The surface this nanobody covers is formed mainly by two helices and the edge of a β-sheet, with acidic residues lying beside methionines and aromatic rings. It belongs to a thioredoxin-like protein from Gymnophiona, the caecilians, and the sequence may be one domain of that protein. All structures and outcomes described here are computed, and none has been measured.

Target: MVVREITSEEMFHQVLMMSYGTPVIAIFKASWCGACNSIIPYFHDLSNQFNGFLFLEIDVNKVQVLFDSFGIGLYPTFILFKGGYKRSEFNGADPSRLQAEIENLNNY

Starting nanobody: EVQLVESGGGLVQAGGSLRLSCAASGSISNFRRIGWYRQAPGKQRVVVASILGSGTTIYSNSVKGRFTISRDNAKNTVYLQMNSLKPEDTAVYYCWLIDRQYNVYWGQGTQVTVSS

The two are predicted to dock like this:
Amino acid sequence: MVVREITSEEMFHQVLMMSYGTPVIAIFKASWCGACNSIIPYFHDLSNQFNGFLFLEIDVNKVQVLFDSFGIGLYPTFILFKGGYKRSEFNGADPSRLQAEIENLNNY
Amino acid sequence: EVQLVESGGGLVQAGGSLRLSCAASGSISNFRRIGWYRQAPGKQRVVVASILGSGTTIYSNSVKGRFTISRDNAKNTVYLQMNSLKPEDTAVYYCWLIDRQYNVYWGQGTQVTVSS
């Protein structure tokens, strides 16, 4: 399974701990969000293309505490981690930007 | 940037005790989670014990009642007191920390070997 659904803040902390520098790409989304639904198939396609990266889905209706912690108010929002550090945060359903940011993650 | 350095590992007989230390190069008073995980040869990493930013401590079932996690903010150090050690506790023990910005830091590990 290439994309993992995050169901709790505890799970998110454990995933970050287990990543040990593995690049992590998280989409913060809502099931009612049209823009989110339009890019999610592409997000899954990228997870197959970048199979050494950890792709996470985080739904506001399931894990609102993470949205509060990151200050997420626009959907979708993407947060990218590498080497333990947050490297990028951006919003909007822009496939070209998403791919470019993932590719840039290799430069860290 | 925070660096974490573990110490206190070694060889001990079953039933014995060890105290691990994790020294941080920066303040540990403002974090989301700090704790210990271990990895035995050929096995997956397993979270052992954590302290949340609230001060709440959490333990895995396998160590509950035997291990105690604590911290000394003045020394920027986290401890793991391990009592009633068993051979199945043999592993490399790592500390880790998630800061307020969700940056994650890992230590390099210290070996604990419990002989039967």

Numbering runs sequentially along each chain and follows no antibody scheme. In the starting model, the binder's CDR1 reaches the target's first helix through R33, while CDR3 stretches from the helices to the strand carrying target Y85. Binder Y37, W96 and W106 gather around target M17. Each variant is made from, and compared with, the best design so far, called the reference.

The first variant combines R33N and Y102N, and its predicted affinity is much lower. In the reference, binder R33 forms a salt bridge with target E10 and a hydrogen bond with H13. Binder Y102 hydrogen-bonds to target E9 and rests against F12, L16, S69 and F70. Asparagine has neither arginine's charge and reach nor tyrosine's broad ring, so either loss could explain why the model cannot place this binder reliably.

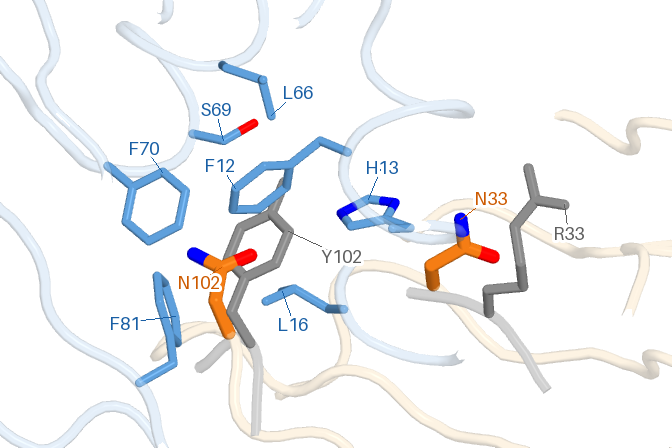
Y102N and R33N are shown with target residues including F12, H13, L16 and F70, with old side chains in gray, new ones in orange and the target's residues in blue. Throughout, dashed lines are the polar contacts of just the one model drawn; the description keeps to bonds found in a majority of the models.

R32F, Y102M and V104Q together are predicted to destabilize the complex severely. Binder R32 only grazes target S69, but V104 lies against target L16 and G84 and shares a backbone hydrogen bond with G84. Methionine keeps position 102 hydrophobic without a flat ring, and glutamine brings a polar group to a largely nonpolar spot. Both are plausible costs, though no dependable binding mode remains to inspect.

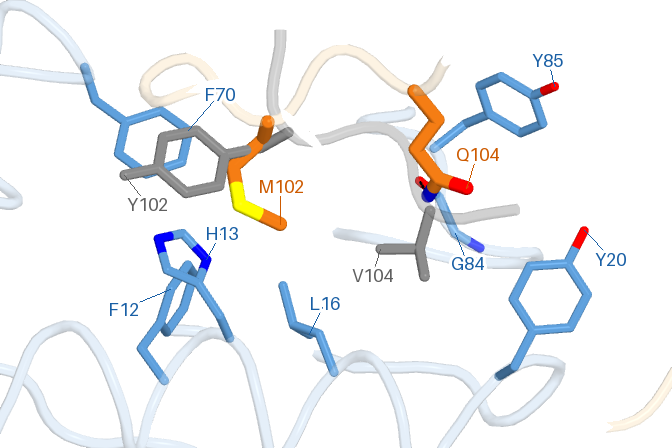
Y102M and V104Q are shown with target F12, H13, L16, F70 and G84.

With Y102N and N103Q, the modelled interface deteriorates sharply and the binder's position becomes uncertain. Binder N103 sits against target Y85 in the reference, and glutamine merely lengthens that side chain. Since R33 is intact this time, suspicion falls on stripping the ring from the target's F12 and F70 patch.

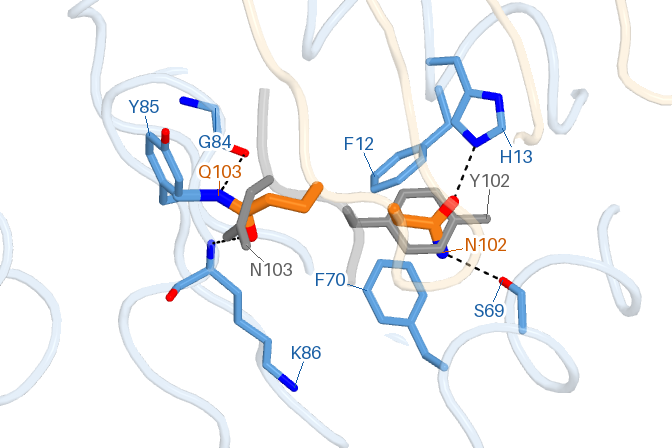
Y102N and N103Q are shown with target F12, F70 and Y85.

Pairing R33N with N103T is predicted to be highly damaging. Binder Y102 is retained, yet no convincing complex forms. Asparagine cannot make a salt bridge with target E10, and the branched threonine may sit differently against target Y85, so the two effects cannot be separated.

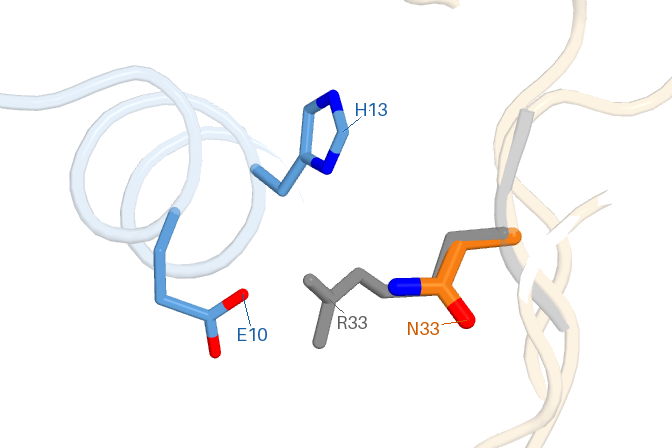
R33N is shown with target E10 and H13, with the variant laid onto the reference's pose.

Predicted affinity falls steeply for R32S, R33E and I34V, all in CDR1. Binder I34 has no lasting contact with the target, and R32 has very little. R33E, however, reverses the charge facing target E10, which could turn attraction into repulsion. The model finds no settled orientation for the binder.

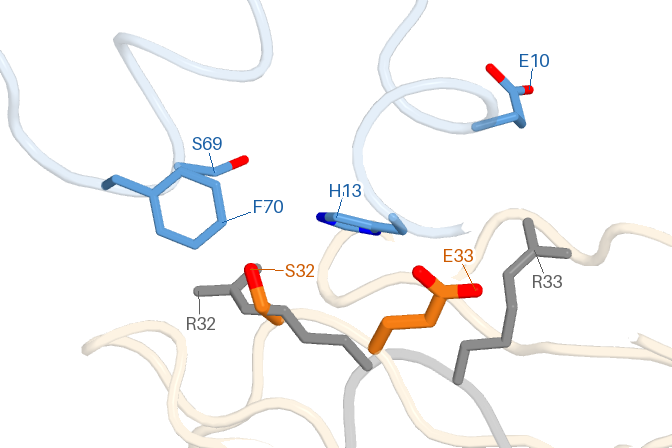
R33E and R32S are shown with target E10, H13, S69 and F70.

The next variant carries R32E and V104T, and is predicted to destabilize the complex greatly. Threonine is close to valine in shape, but replaces a methyl with a hydroxyl beside target L16. Glutamate at binder position 32 adds negative charge near an already acidic helix. Either might account for the lack of a well-defined complex.

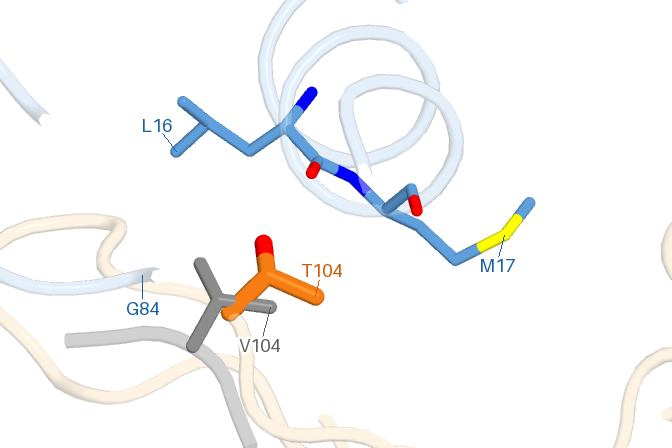
V104T is shown with target L16, M17 and G84, with the variant laid onto the reference's pose.

Under I98L, V104H and Y105L, the modelled interface deteriorates badly. In the reference these CDR3 residues touch target H13, the L16 and G84 pair, and Y85, respectively. Leucine shifts the branch point at position 98, histidine is bulkier and more polar than valine, and position 105 loses its ring. Without a trustworthy docking, none can be singled out. The starting design remains the reference.

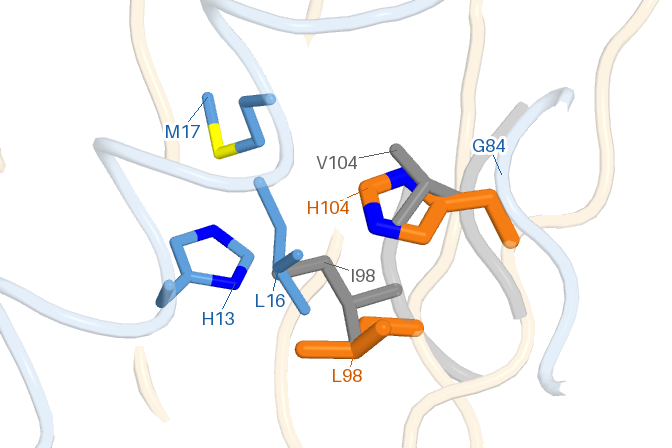
V104H and I98L are shown with target H13, L16, M17 and G84.

I58P in CDR2 with R100K in CDR3 is predicted to be advantageous. Neither position holds a steady contact before or after, and binder Y102 even loses its packing against target S69, so the contacts do not explain the gain. Proline restricts the backbone and might help shape CDR2, but that is conjecture. Both mutations enter the reference.

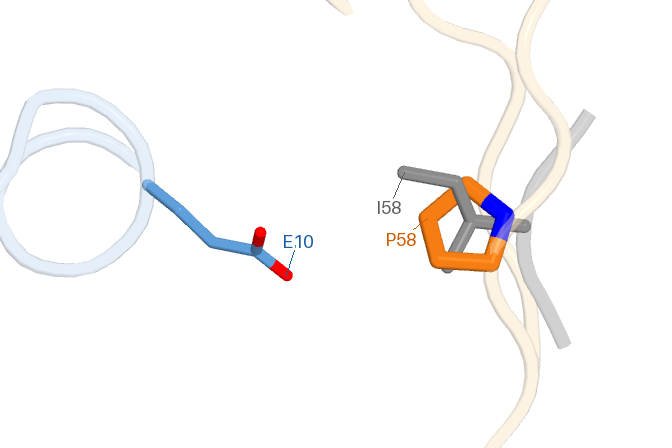
I58P is shown with target E10.

R32Q, L52S and Y102W give a higher predicted affinity. In the current reference, binder R32 hydrogen-bonds to target S69, whereas Q32 leans against H13. Binder Y102 hydrogen-bonds to target E9 and H13; W102 gives up those bonds, keeps the packing on F12, H13, L16 and F70, and regains S69. The larger indole plausibly covers this hydrophobic patch more fully. Position 52 makes no steady contact in either form.

The surrounding interface shifts too. Binder R45, V47 and P58 gain contacts with target M18, Q14 and E10, respectively. Meanwhile binder R33 loses its salt bridge to E10, V104 its packing on L16, and Y105 its packing on Y85. The credit belongs to the three mutations as a set, and all are carried forward.

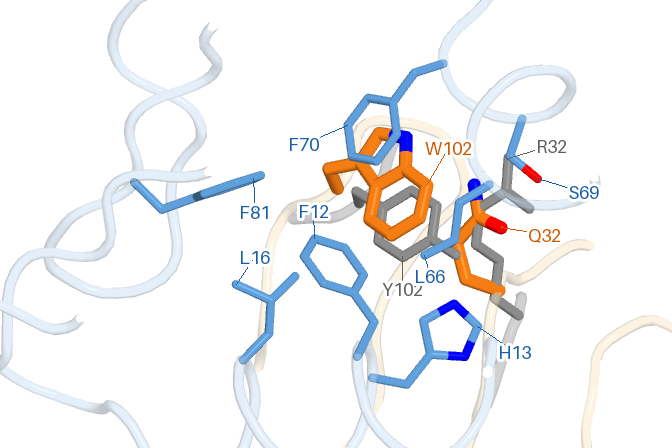
Y102W and R32Q are shown with target F12, H13, L16, S69 and F70.

With N103Q and Y105L, the modelled interface improves. Binder N103 simply rests on target Y85, while Q103 keeps that packing and adds a hydrogen bond, probably thanks to its longer reach. Position 105 is already out of steady contact and stays so as leucine. Both mutations also appeared in earlier variants with poor predictions, a reminder that a mutation can be masked by its companions or its background. This variant becomes the reference.

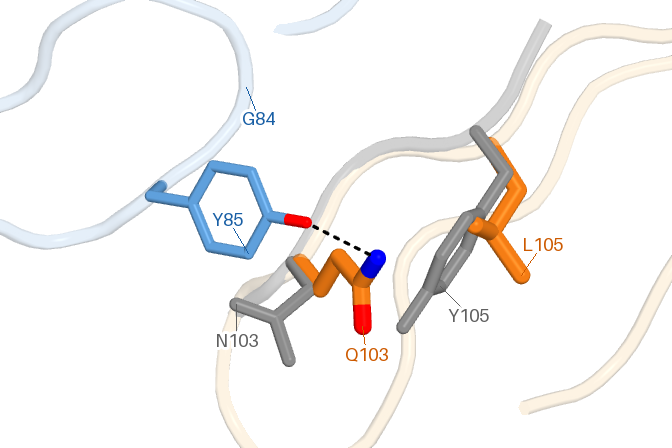
N103Q and Y105L are shown with target G84 and Y85.

For I34M and T56S, predicted affinity is far lower. Neither binder position engages the target steadily, before or after, so the contacts offer no explanation. Position 34 usually points into a nanobody's core, and changing it could disturb the neighbouring R33, but the model does not establish this.

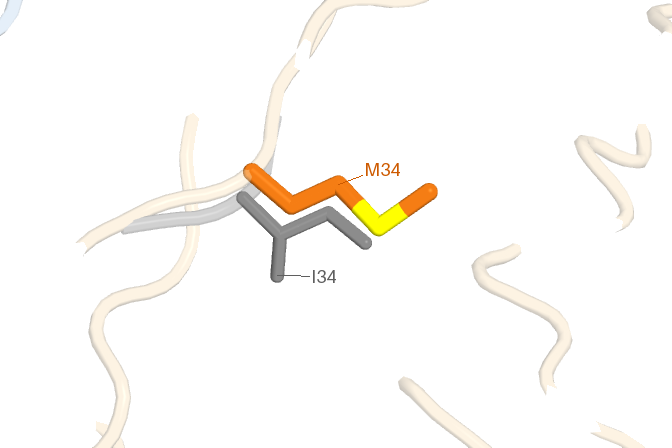
I34M is shown alone, with no target residue close enough to be drawn.

Q32S with R33H is predicted to be severely damaging. In this reference, binder R33 makes its salt bridge with target E9, lies along E10 and H13, and hydrogen-bonds to H13, while Q32 only brushes H13 and S69. Histidine is shorter than arginine and mostly uncharged at neutral pH. Losing the long cationic side chain is the likelier reason the binder has no clear placement.

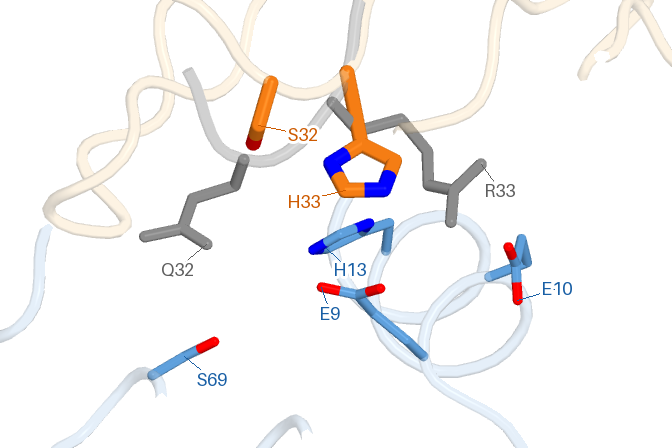
R33H and Q32S are shown with target E9, E10, H13 and S69.

The combination of P58F and V104L is predicted to destabilize the complex substantially. Here the new contacts can be read. Binder F58 touches target Q14 as well as E10, L104 adds M17 to the contacts valine had, and V47 gains M18. However, binder W106 loses its hydrogen bond to the backbone of target M17, and W102 slips off S69. The larger side chains may push the binder out of its fit: added contact need not mean a better interface.

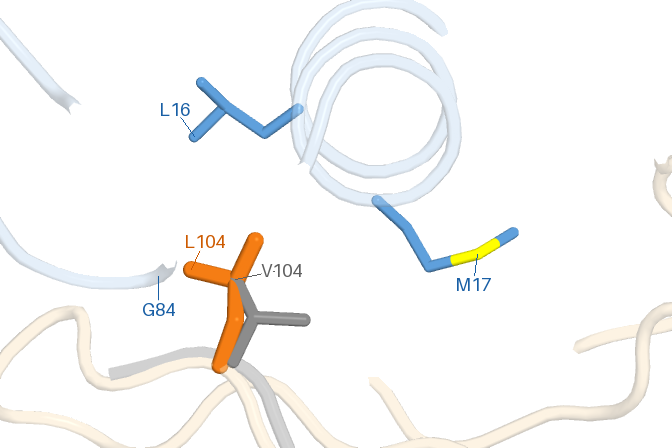
V104L is shown with target L16, M17 and G84.

With Q32L, R33H and W102Y, predicted affinity drops a long way, and no reliable complex emerges. Tyrosine served at binder position 102 in earlier references, so its return seems an incomplete explanation, although it offers target F12 and F70 less surface. R33H again removes the charge facing target E9, and leucine takes away the polar group at position 32.

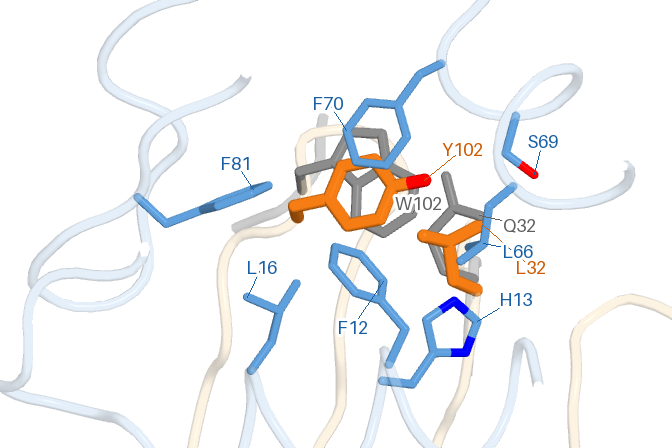
W102Y and Q32L are shown with target F12, H13, L16, S69 and F70, with the variant laid onto the reference's pose.

Q32T, R33Q and V104Y make the modelled interface deteriorate drastically, leaving the binder without a defined position. Glutamine at 33 can donate hydrogen bonds but cannot form a salt bridge with target E9. Tyrosine at 104 may be too large for the space beside target L16 and G84, where the two backbones come close.

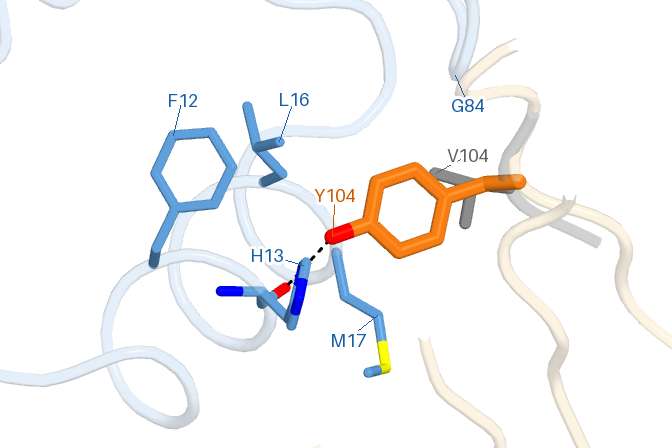
V104Y is shown with target residues including L16, M17 and G84.

W96S and I98Q are predicted to be very damaging. Binder W96 presses against target M17 and I98 against H13. Serine removes most of the first surface and glutamine makes the second polar. Reduced hydrophobic cover over this helix probably explains why the model no longer docks the binder with confidence.

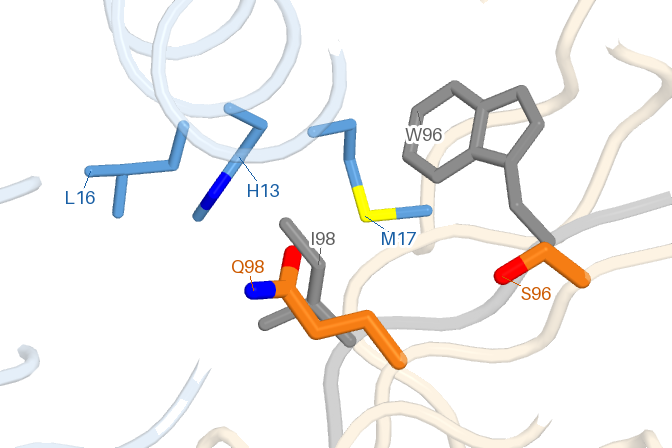
I98Q and W96S are shown with target H13, L16 and M17.

The best design overall is the reference established by N103Q and Y105L, which also carries R32Q, L52S, I58P, R100K and Y102W. Its predicted affinity is much higher than that of the start, and its interface is modelled with confidence.

Final nanobody: EVQLVESGGGLVQAGGSLRLSCAASGSISNFQRIGWYRQAPGKQRVVVASISGSGTTPYSNSVKGRFTISRDNAKNTVYLQMNSLKPEDTAVYYCWLIDKQWQVLWGQGTQVTVSS

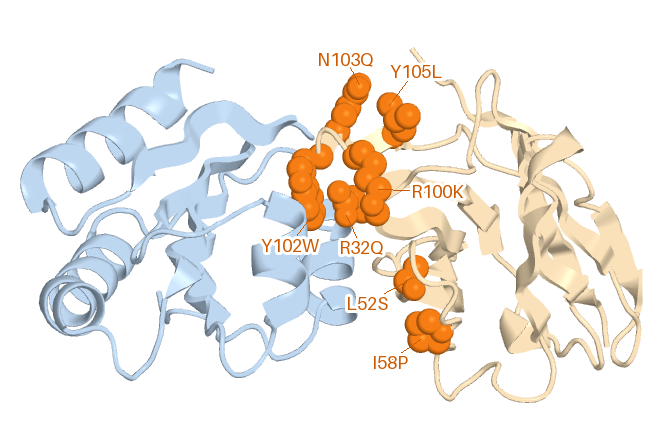
The whole final complex is shown with the target in pale blue, the binder in pale orange and the side chains that differ from the start as orange spheres.

Because every variant changes several residues, the target's preferences are inferred from patterns. The predictions favor arginine at binder position 33, long and positive enough to reach target E9 or E10 and H13. They favor a large aromatic at 102, with tryptophan in the best design, over target F12, H13, L16 and F70. At 104 they favor a compact, nonpolar valine beside the backbone hydrogen bond to target G84, and at 103 a glutamine that can hydrogen-bond to target Y85. Binder Y37, W96 and W106 enclose target M17, and I98 covers H13, so these are best kept hydrophobic.

The predictions argue against neutral or acidic residues at 33, loss of the ring at 102, polar or larger residues at 104, and making 96 and 98 polar together. Positions away from the interface also deserve care, since changing them can move the predicted affinity in either direction.